# Fitting a nanobody to the ribonuclease VapC

The surface of VapC covered by this nanobody combined exposed strands, loops and the ends of helices. Nonpolar side chains lay across its middle, with acidic and basic residues toward one side and the start of the chain close by. All structures and outcomes here were computed rather than measured, so the effects on binding are computational predictions that no experiment has tested.

The target, VapC: MSLVVLDTDVASAILRGRLHDRLRARLAGKTLCITFVTLAELTKWTVLRSWGPRKLADLAQWRSGVVLLPFDEAVATTWGQLQARAQHRGRPRPTNDSWIAACCLVDRLPLATFNGKDYADFAEYDGLRLFDVS

The starting nanobody: QVQLQESGGGLVQAGGSLRLSCVASGRTFSLILMVWFRQAPGKERKFVAAIRRSSPSVAESVKGRFTISRDNAKNTVHLQMNSLKPEDTAVYYCHSRDSSTGRGYWGKGTQVTVSS

The two are predicted to dock like this:
């Protein structure tokens, strides 16, 4: 049994029932994880969209099987290193992408994202592994 | 080589408490993330709690009732389960990953049964 960290876009696709068959098959049997960033983004979305009880219950049911990765000093330190190295390369990265990457790197877990190009610099230079979502 | 062994399960009445332990042995130095899962008969394995070093996260369904803690000197993770309910009945599994290799390890599980 292996763990895979979901970026918010993949988590959202799962929640909306929009995951294509090939990706659903590849994720079958994996233990799914989210970061504090994805939790925060999903929470913001539920409030902005004024989700009703049915949608909130669906989220709670889905979350019951998903690991929430802890946030700690190791994640914060890794984030600072990632941000600085990317900036020195002339390719500064968005704050939230860097938090997600840091969470993955601290635990050596692969990231499933539909926006792999947004993480390509971390994959090339910092050892981030990307899960095949094609 | 790492082995994980859970203990502390058993039969308890609703409202009672149990304390589970997961002891890691072998080359345990790089076991940073420790996770508890549970699996009820015929259901999918569900997240219960995780701890990285000393920083916990806990599933919403058990928040306020379950506490995860860790003794790194003894390579042991504990799950304190209070106010137990029949729906907490499951096999509880310990999981860890070696941060240096990325390899994951699972224990064999310990049964928790909560009678009404």

Residues are numbered sequentially along each chain, without an antibody numbering scheme. Each mutant was built on the best design so far, called the template, and compared with it.

## CDR2 and the target's Pro70 loop

The first mutant had tyrosine in place of Ser55 and methionine in place of Ser57, and the calculation disfavored it. In the template, Ser55 rested against the target's Asp72, while Ser57 hydrogen-bonded to the backbone of Leu68. Both replacements touched the target's Pro70, but those earlier interactions disappeared. The binder's Leu33, Phe37 and Lys46 also lost contacts, suggesting that the added bulk disturbed the wider fit.

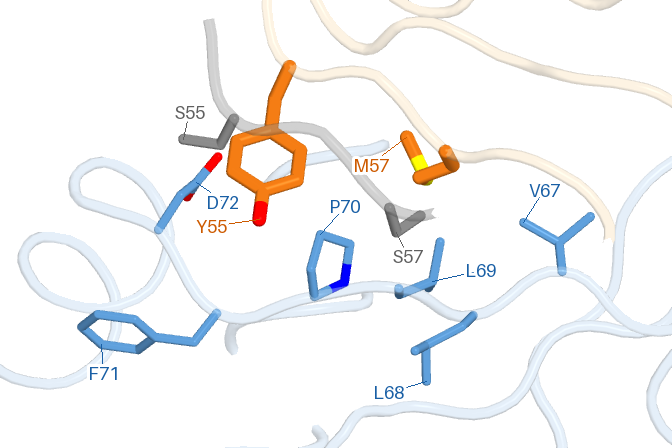
Tyrosine at 55 and methionine at 57 near the target's Leu68, Pro70 and Asp72, with old side chains gray, new ones orange and target residues blue. Throughout, dashed lines are the polar contacts of just the one model drawn; the text counts only contacts that most of the models share.

Lysine in place of Arg52, aspartate in place of Ser57 and tyrosine in place of Val58, all in CDR2, were strongly disfavored. The mutant had no reliable modeled position on the target. Arg52 had formed salt bridges with the target's Asp72 and Asp107, hydrogen-bonded to the Pro70 backbone and leaned on Pro70 and Val106. Lysine keeps the charge but lacks arginine's broad, flat hydrogen-bonding group. That may have mattered, although Ser57 changed too, as did Val58, which had no consistent target contact.

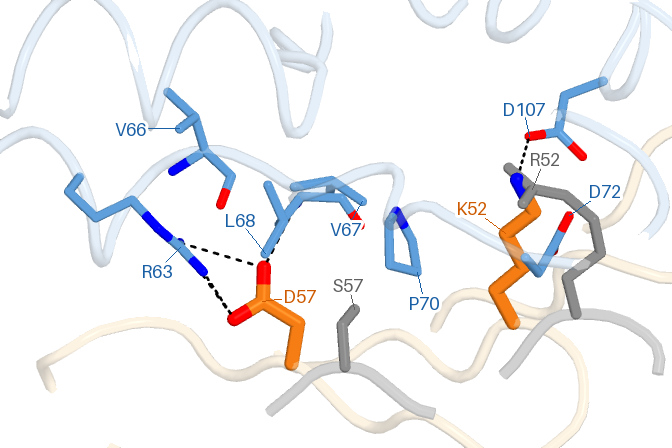
Lysine at 52 and aspartate at 57, with the target's Leu68, Pro70, Asp72 and Asp107.

The calculation also went heavily against lysine in place of Arg52 combined with alanine in place of Ser55. Again the binding arrangement was uncertain. Both original residues met the target's Asp72, so trading arginine for lysine while removing a hydroxyl plausibly left that acid with poorer partners.

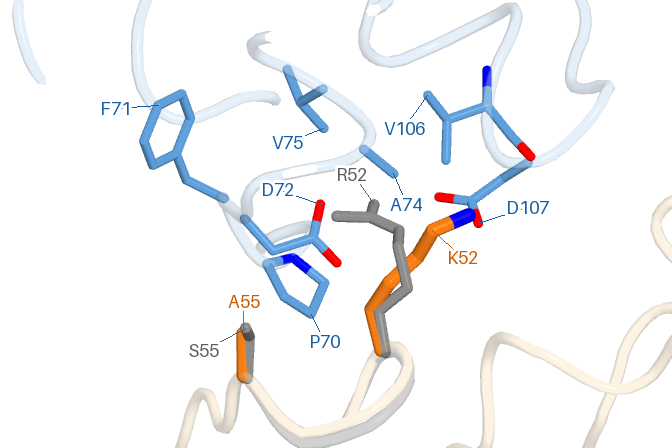
Lysine at 52 and alanine at 55, laid onto the template's pose near the target's Pro70, Asp72 and Asp107.

A mutant with aspartate in place of Leu33, isoleucine in place of Ser55 and lysine in place of Ser57 was strongly disfavored and could not be placed with confidence. Leu33, in CDR1, had lain against the target's Pro70 and Asp107. An acid there would be expected to repel Asp107, but the two larger CDR2 side chains could equally have been responsible.

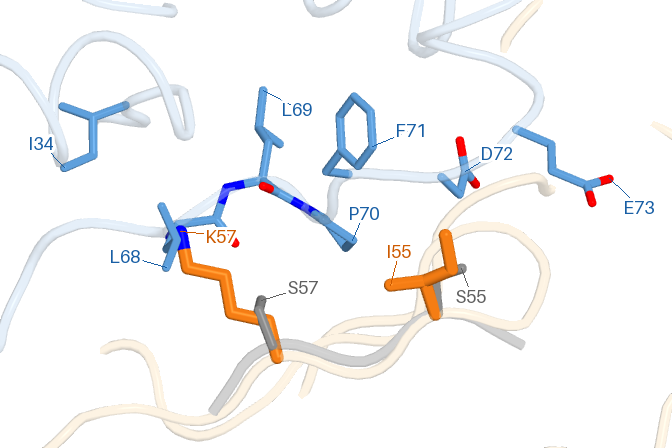
Isoleucine at 55 and lysine at 57, laid onto the template's pose beside the target's Leu68, Pro70 and Asp72.

## CDR3 and the neighboring loops

Tryptophan in place of Ile51, together with serine in place of His95, was disfavored by a wide margin, leaving no dependable model of the complex. Ile51 in CDR2 had only grazed the target's Pro70, while His95 in CDR3 had rested on Leu3. Crowding from tryptophan and a gap left by serine were both possible causes.

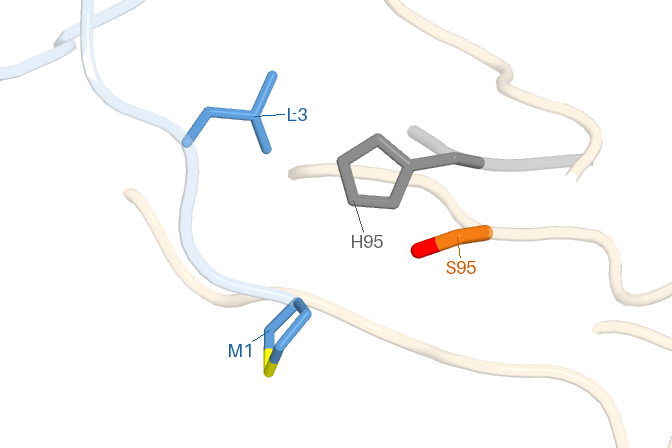
Serine in place of His95, near the target's Met1 and Leu3.

With tryptophan in place of Ser99 and glutamine in place of Gly102, the next mutant was favored by the calculation. Trp99 kept the backbone hydrogen bond that serine had made to the target's Arg108, added one to the Val106 backbone, and lay against Asp107 and Arg108. Gly102 had merely brushed Arg108, whereas glutamine reached the target's Arg129 with a hydrogen bond. Either CDR3 change could have supplied the gain, and both entered the template.

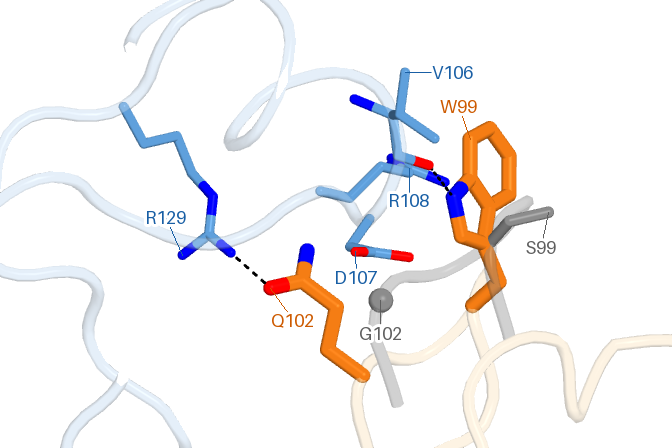
Tryptophan at 99 and glutamine at 102, with the target's Val106, Asp107, Arg108 and Arg129.

Valine in place of Ile32, tried alone, was disfavored. Neither side chain at this CDR1 position touched the target consistently, and the binder's Ser57 even gained a contact with the target's Leu68. The contacts did not explain the result.

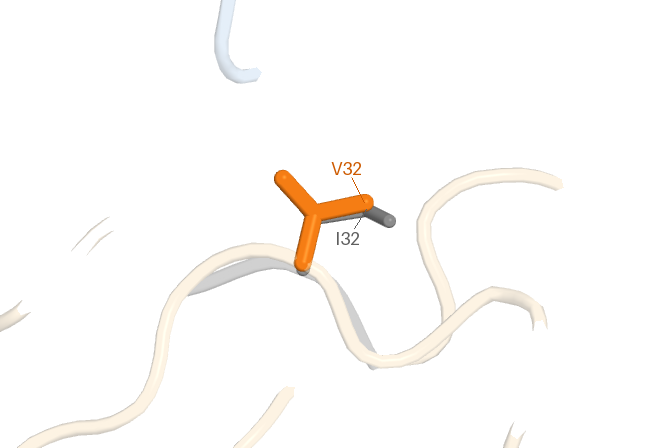
Valine in place of Ile32, with no target residue close enough to be drawn.

## Around the target's Asp72 and Asp107

Glutamate in place of Arg52, glycine in place of Ser57 and leucine in place of Trp99 were heavily disfavored, and the modeled complex became unreliable. Glutamate would bring a negative charge between the target's Asp72 and Asp107, a likely source of repulsion. The mutant also gave up the Ser57 hydroxyl and the Trp99 ring, so the charge reversal could not take all the blame.

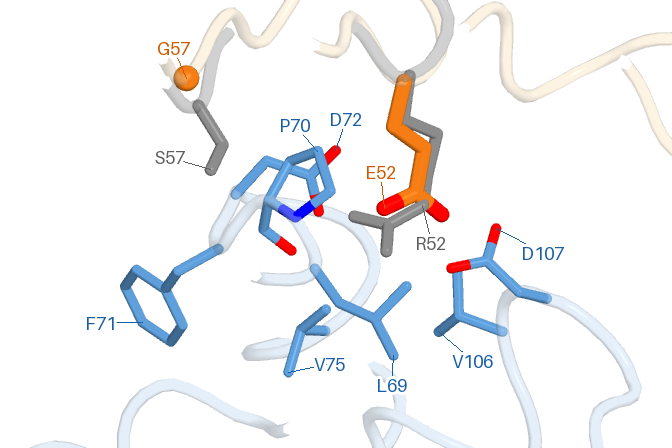
Glutamate at 52 and glycine at 57, laid onto the template's pose near the target's Pro70, Asp72 and Asp107.

The calculation strongly disfavored threonine in place of Ser57 as a lone change. Serine had hydrogen-bonded to the target's Leu68 backbone while touching Pro70. Threonine keeps the hydroxyl and adds only a methyl group, yet no convincing binding arrangement emerged. The site appeared to need a hydroxyl on a very small side chain, a reading consistent with the mutants carrying methionine, aspartate, lysine or glycine there.

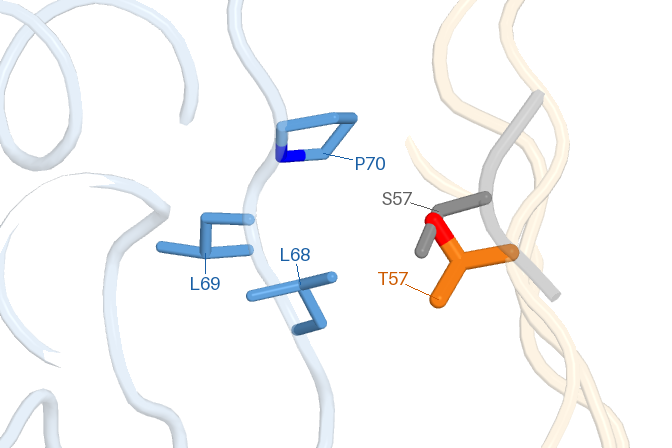
Threonine in place of Ser57, beside the target's Leu68, Leu69 and Pro70.

Valine in place of Leu33, alanine in place of Arg52 and methionine in place of Gln102 made another strongly disfavored mutant, with its position on VapC unresolved. Alanine could not bridge the target's acids, valine had less reach toward Pro70, and methionine lacked the amide that had bonded to Arg129. These losses could not be weighed separately.

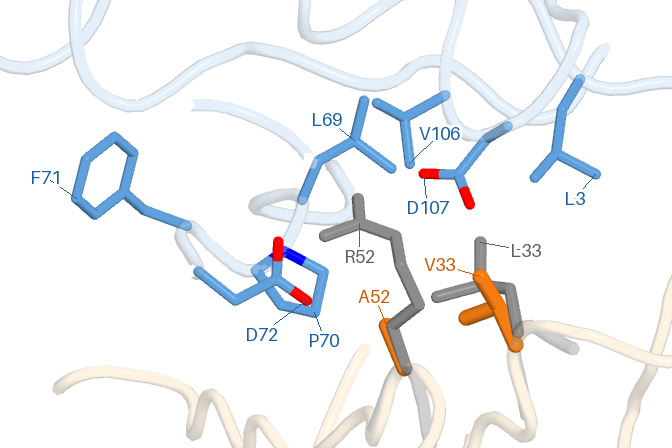
Valine at 33 and alanine at 52, laid onto the template's pose near the target's Pro70, Asp72 and Asp107.

## The target's N-terminus and Arg108 loop

The calculation favored a mutant with valine in place of Ile32, tyrosine in place of Arg97 and glycine in place of Gln102. Arg97, in CDR3, had hydrogen-bonded to the backbone of the target's Asp107 and Arg108 and touched Leu109, but it sat near the like-charged Arg129. Tyrosine removed that charge and settled against both Leu3 and Leu109, a natural setting for an aromatic ring.

The surrounding contacts shifted too. Gly102 gave up glutamine's bond to Arg129, but it and Gly104 made backbone hydrogen bonds to the target's Ser2. His95 gained a hydrogen bond to the target's Thr31, and Val32 grazed Val106 and Asp107. Trp99 lost its hydrogen bonds and its contact with Asp107. All three changes were carried forward, including the valine that had been disfavored alone.

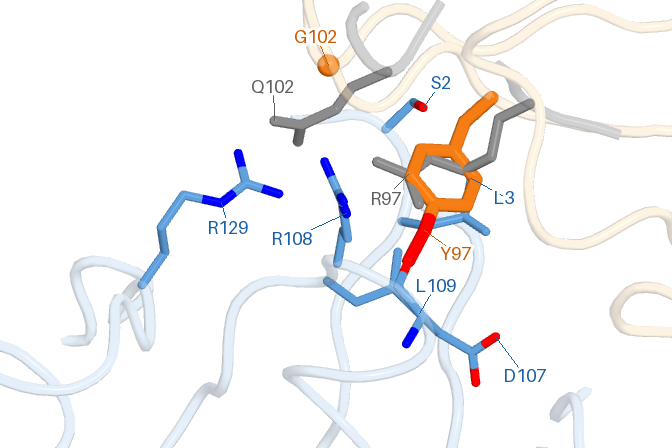
Tyrosine at 97 and glycine at 102, with the target's Ser2, Leu3, Leu109 and Arg129.

Isoleucine in place of Val32, glycine in place of Ser55 and arginine in place of Gly102 were sharply disfavored. Ile32 reached the target's Arg108, but Gly55 lost the hydrogen bond that serine made to Asp72 in this template. Arg102 exchanged the backbone bond to Ser2 for a position against the target's Arg129. The lost bonds and the adjacent positive charges probably outweighed any new contact.

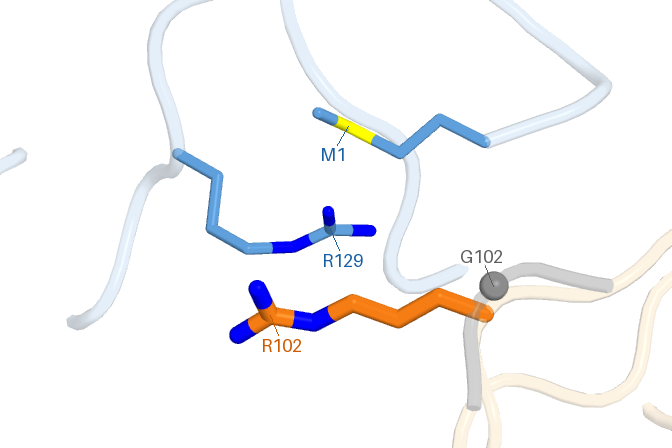
Arginine in place of Gly102, near the target's Met1 and Arg129.

Serine in place of Trp99, a return to the starting residue, was favored and joined the template. By this stage tryptophan had only been leaning on the target's Arg108. Serine kept that contact and added a hydrogen bond, while the binder's Val32 closed in on Asp107 and Arg108. Once its neighbors had changed, the large ring seemed to have become an obstacle.

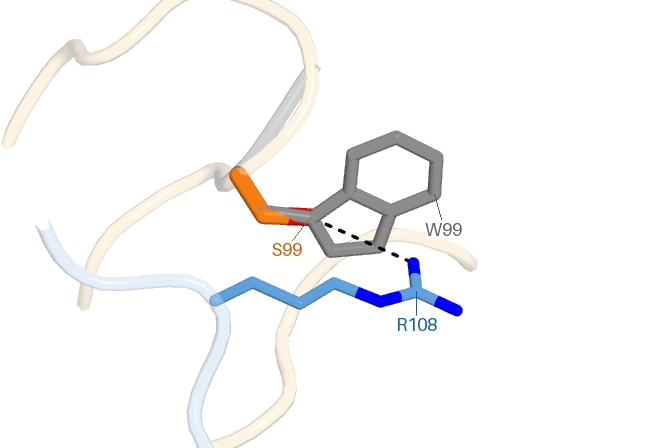
Serine in place of Trp99, next to the target's Arg108.

The calculation heavily disfavored valine in place of Tyr97. Valine touched the target's Ser2 and Leu3 but no longer reached Leu109. Val32 also lost its contacts with Asp107 and Arg108, and His95 its hydrogen bond to Thr31. A nonpolar side chain was apparently not enough: it had to span both leucines.

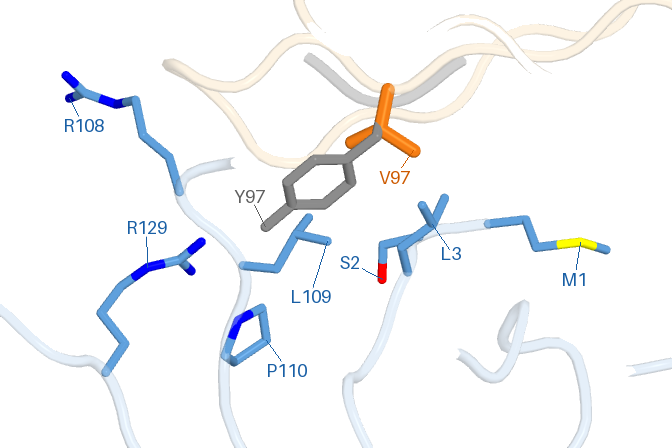
Valine in place of Tyr97, with the target's Ser2, Leu3 and Leu109.

Threonine in place of Gly104, in CDR3, was disfavored. Glycine had paired backbone to backbone with the target's Met1. Threonine still hydrogen-bonded to that backbone and added contacts with Met1 and Ser2, but the binder's Val32 lost touch with Arg108. The branched side chain may have nudged the loops out of their better arrangement.

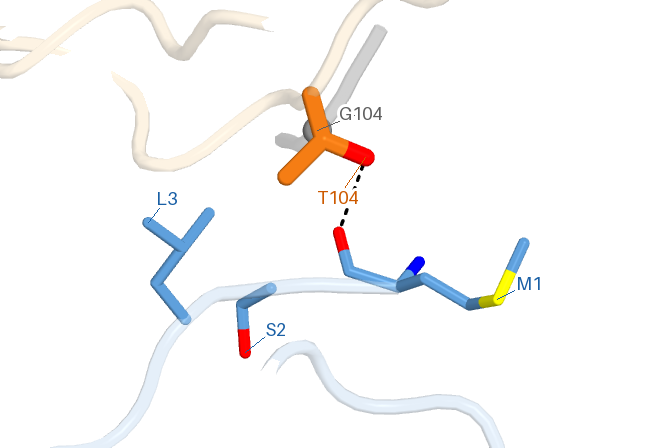
Threonine in place of Gly104, beside the target's Met1, Ser2 and Leu3.

## The whole interface

The best design was the template obtained by restoring Ser99. The calculation strongly favored it over the start, and its interface was modeled with confidence. Because positions 99 and 102 had both reverted, it differed only by valine in place of Ile32 and tyrosine in place of Arg97.

The final nanobody: QVQLQESGGGLVQAGGSLRLSCVASGRTFSLVLMVWFRQAPGKERKFVAAIRRSSPSVAESVKGRFTISRDNAKNTVHLQMNSLKPEDTAVYYCHSYDSSTGRGYWGKGTQVTVSS

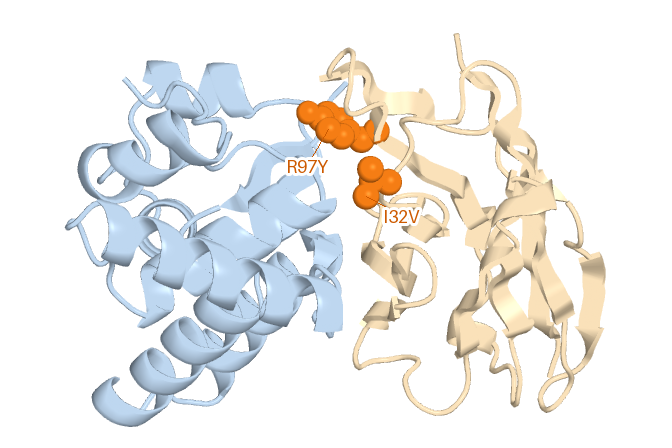
The final complex, with the target pale blue, the binder pale orange and the side chains that differ from the start as orange spheres.

Against this target, the predictions favored a large aromatic residue at binder position 97, spanning VapC's Leu3 and Leu109, and small serines at 55, 57 and 99, bonding to its Asp72, Leu68 backbone and Arg108. Arg52 bridged the target's Asp72 and Asp107, and every mutant without it fared far worse, though it was never changed alone. Glycines at 102 and 104 suited the approach to the target's N-terminus, while Val32 was favored only in combination.

The binder's Leu33 on Pro70 and His95 on Leu3 and Thr31 supported this core. So did framework residues that were never varied: Phe37, Lys46 and Phe47 along the target's Ser64 to Val67, and Trp106 on Met1. The predictions argued against extra bulk at 57, a short side chain at 97 and, more tentatively, acids facing the target's Asp72 or Asp107 and positive charges beside its Arg129.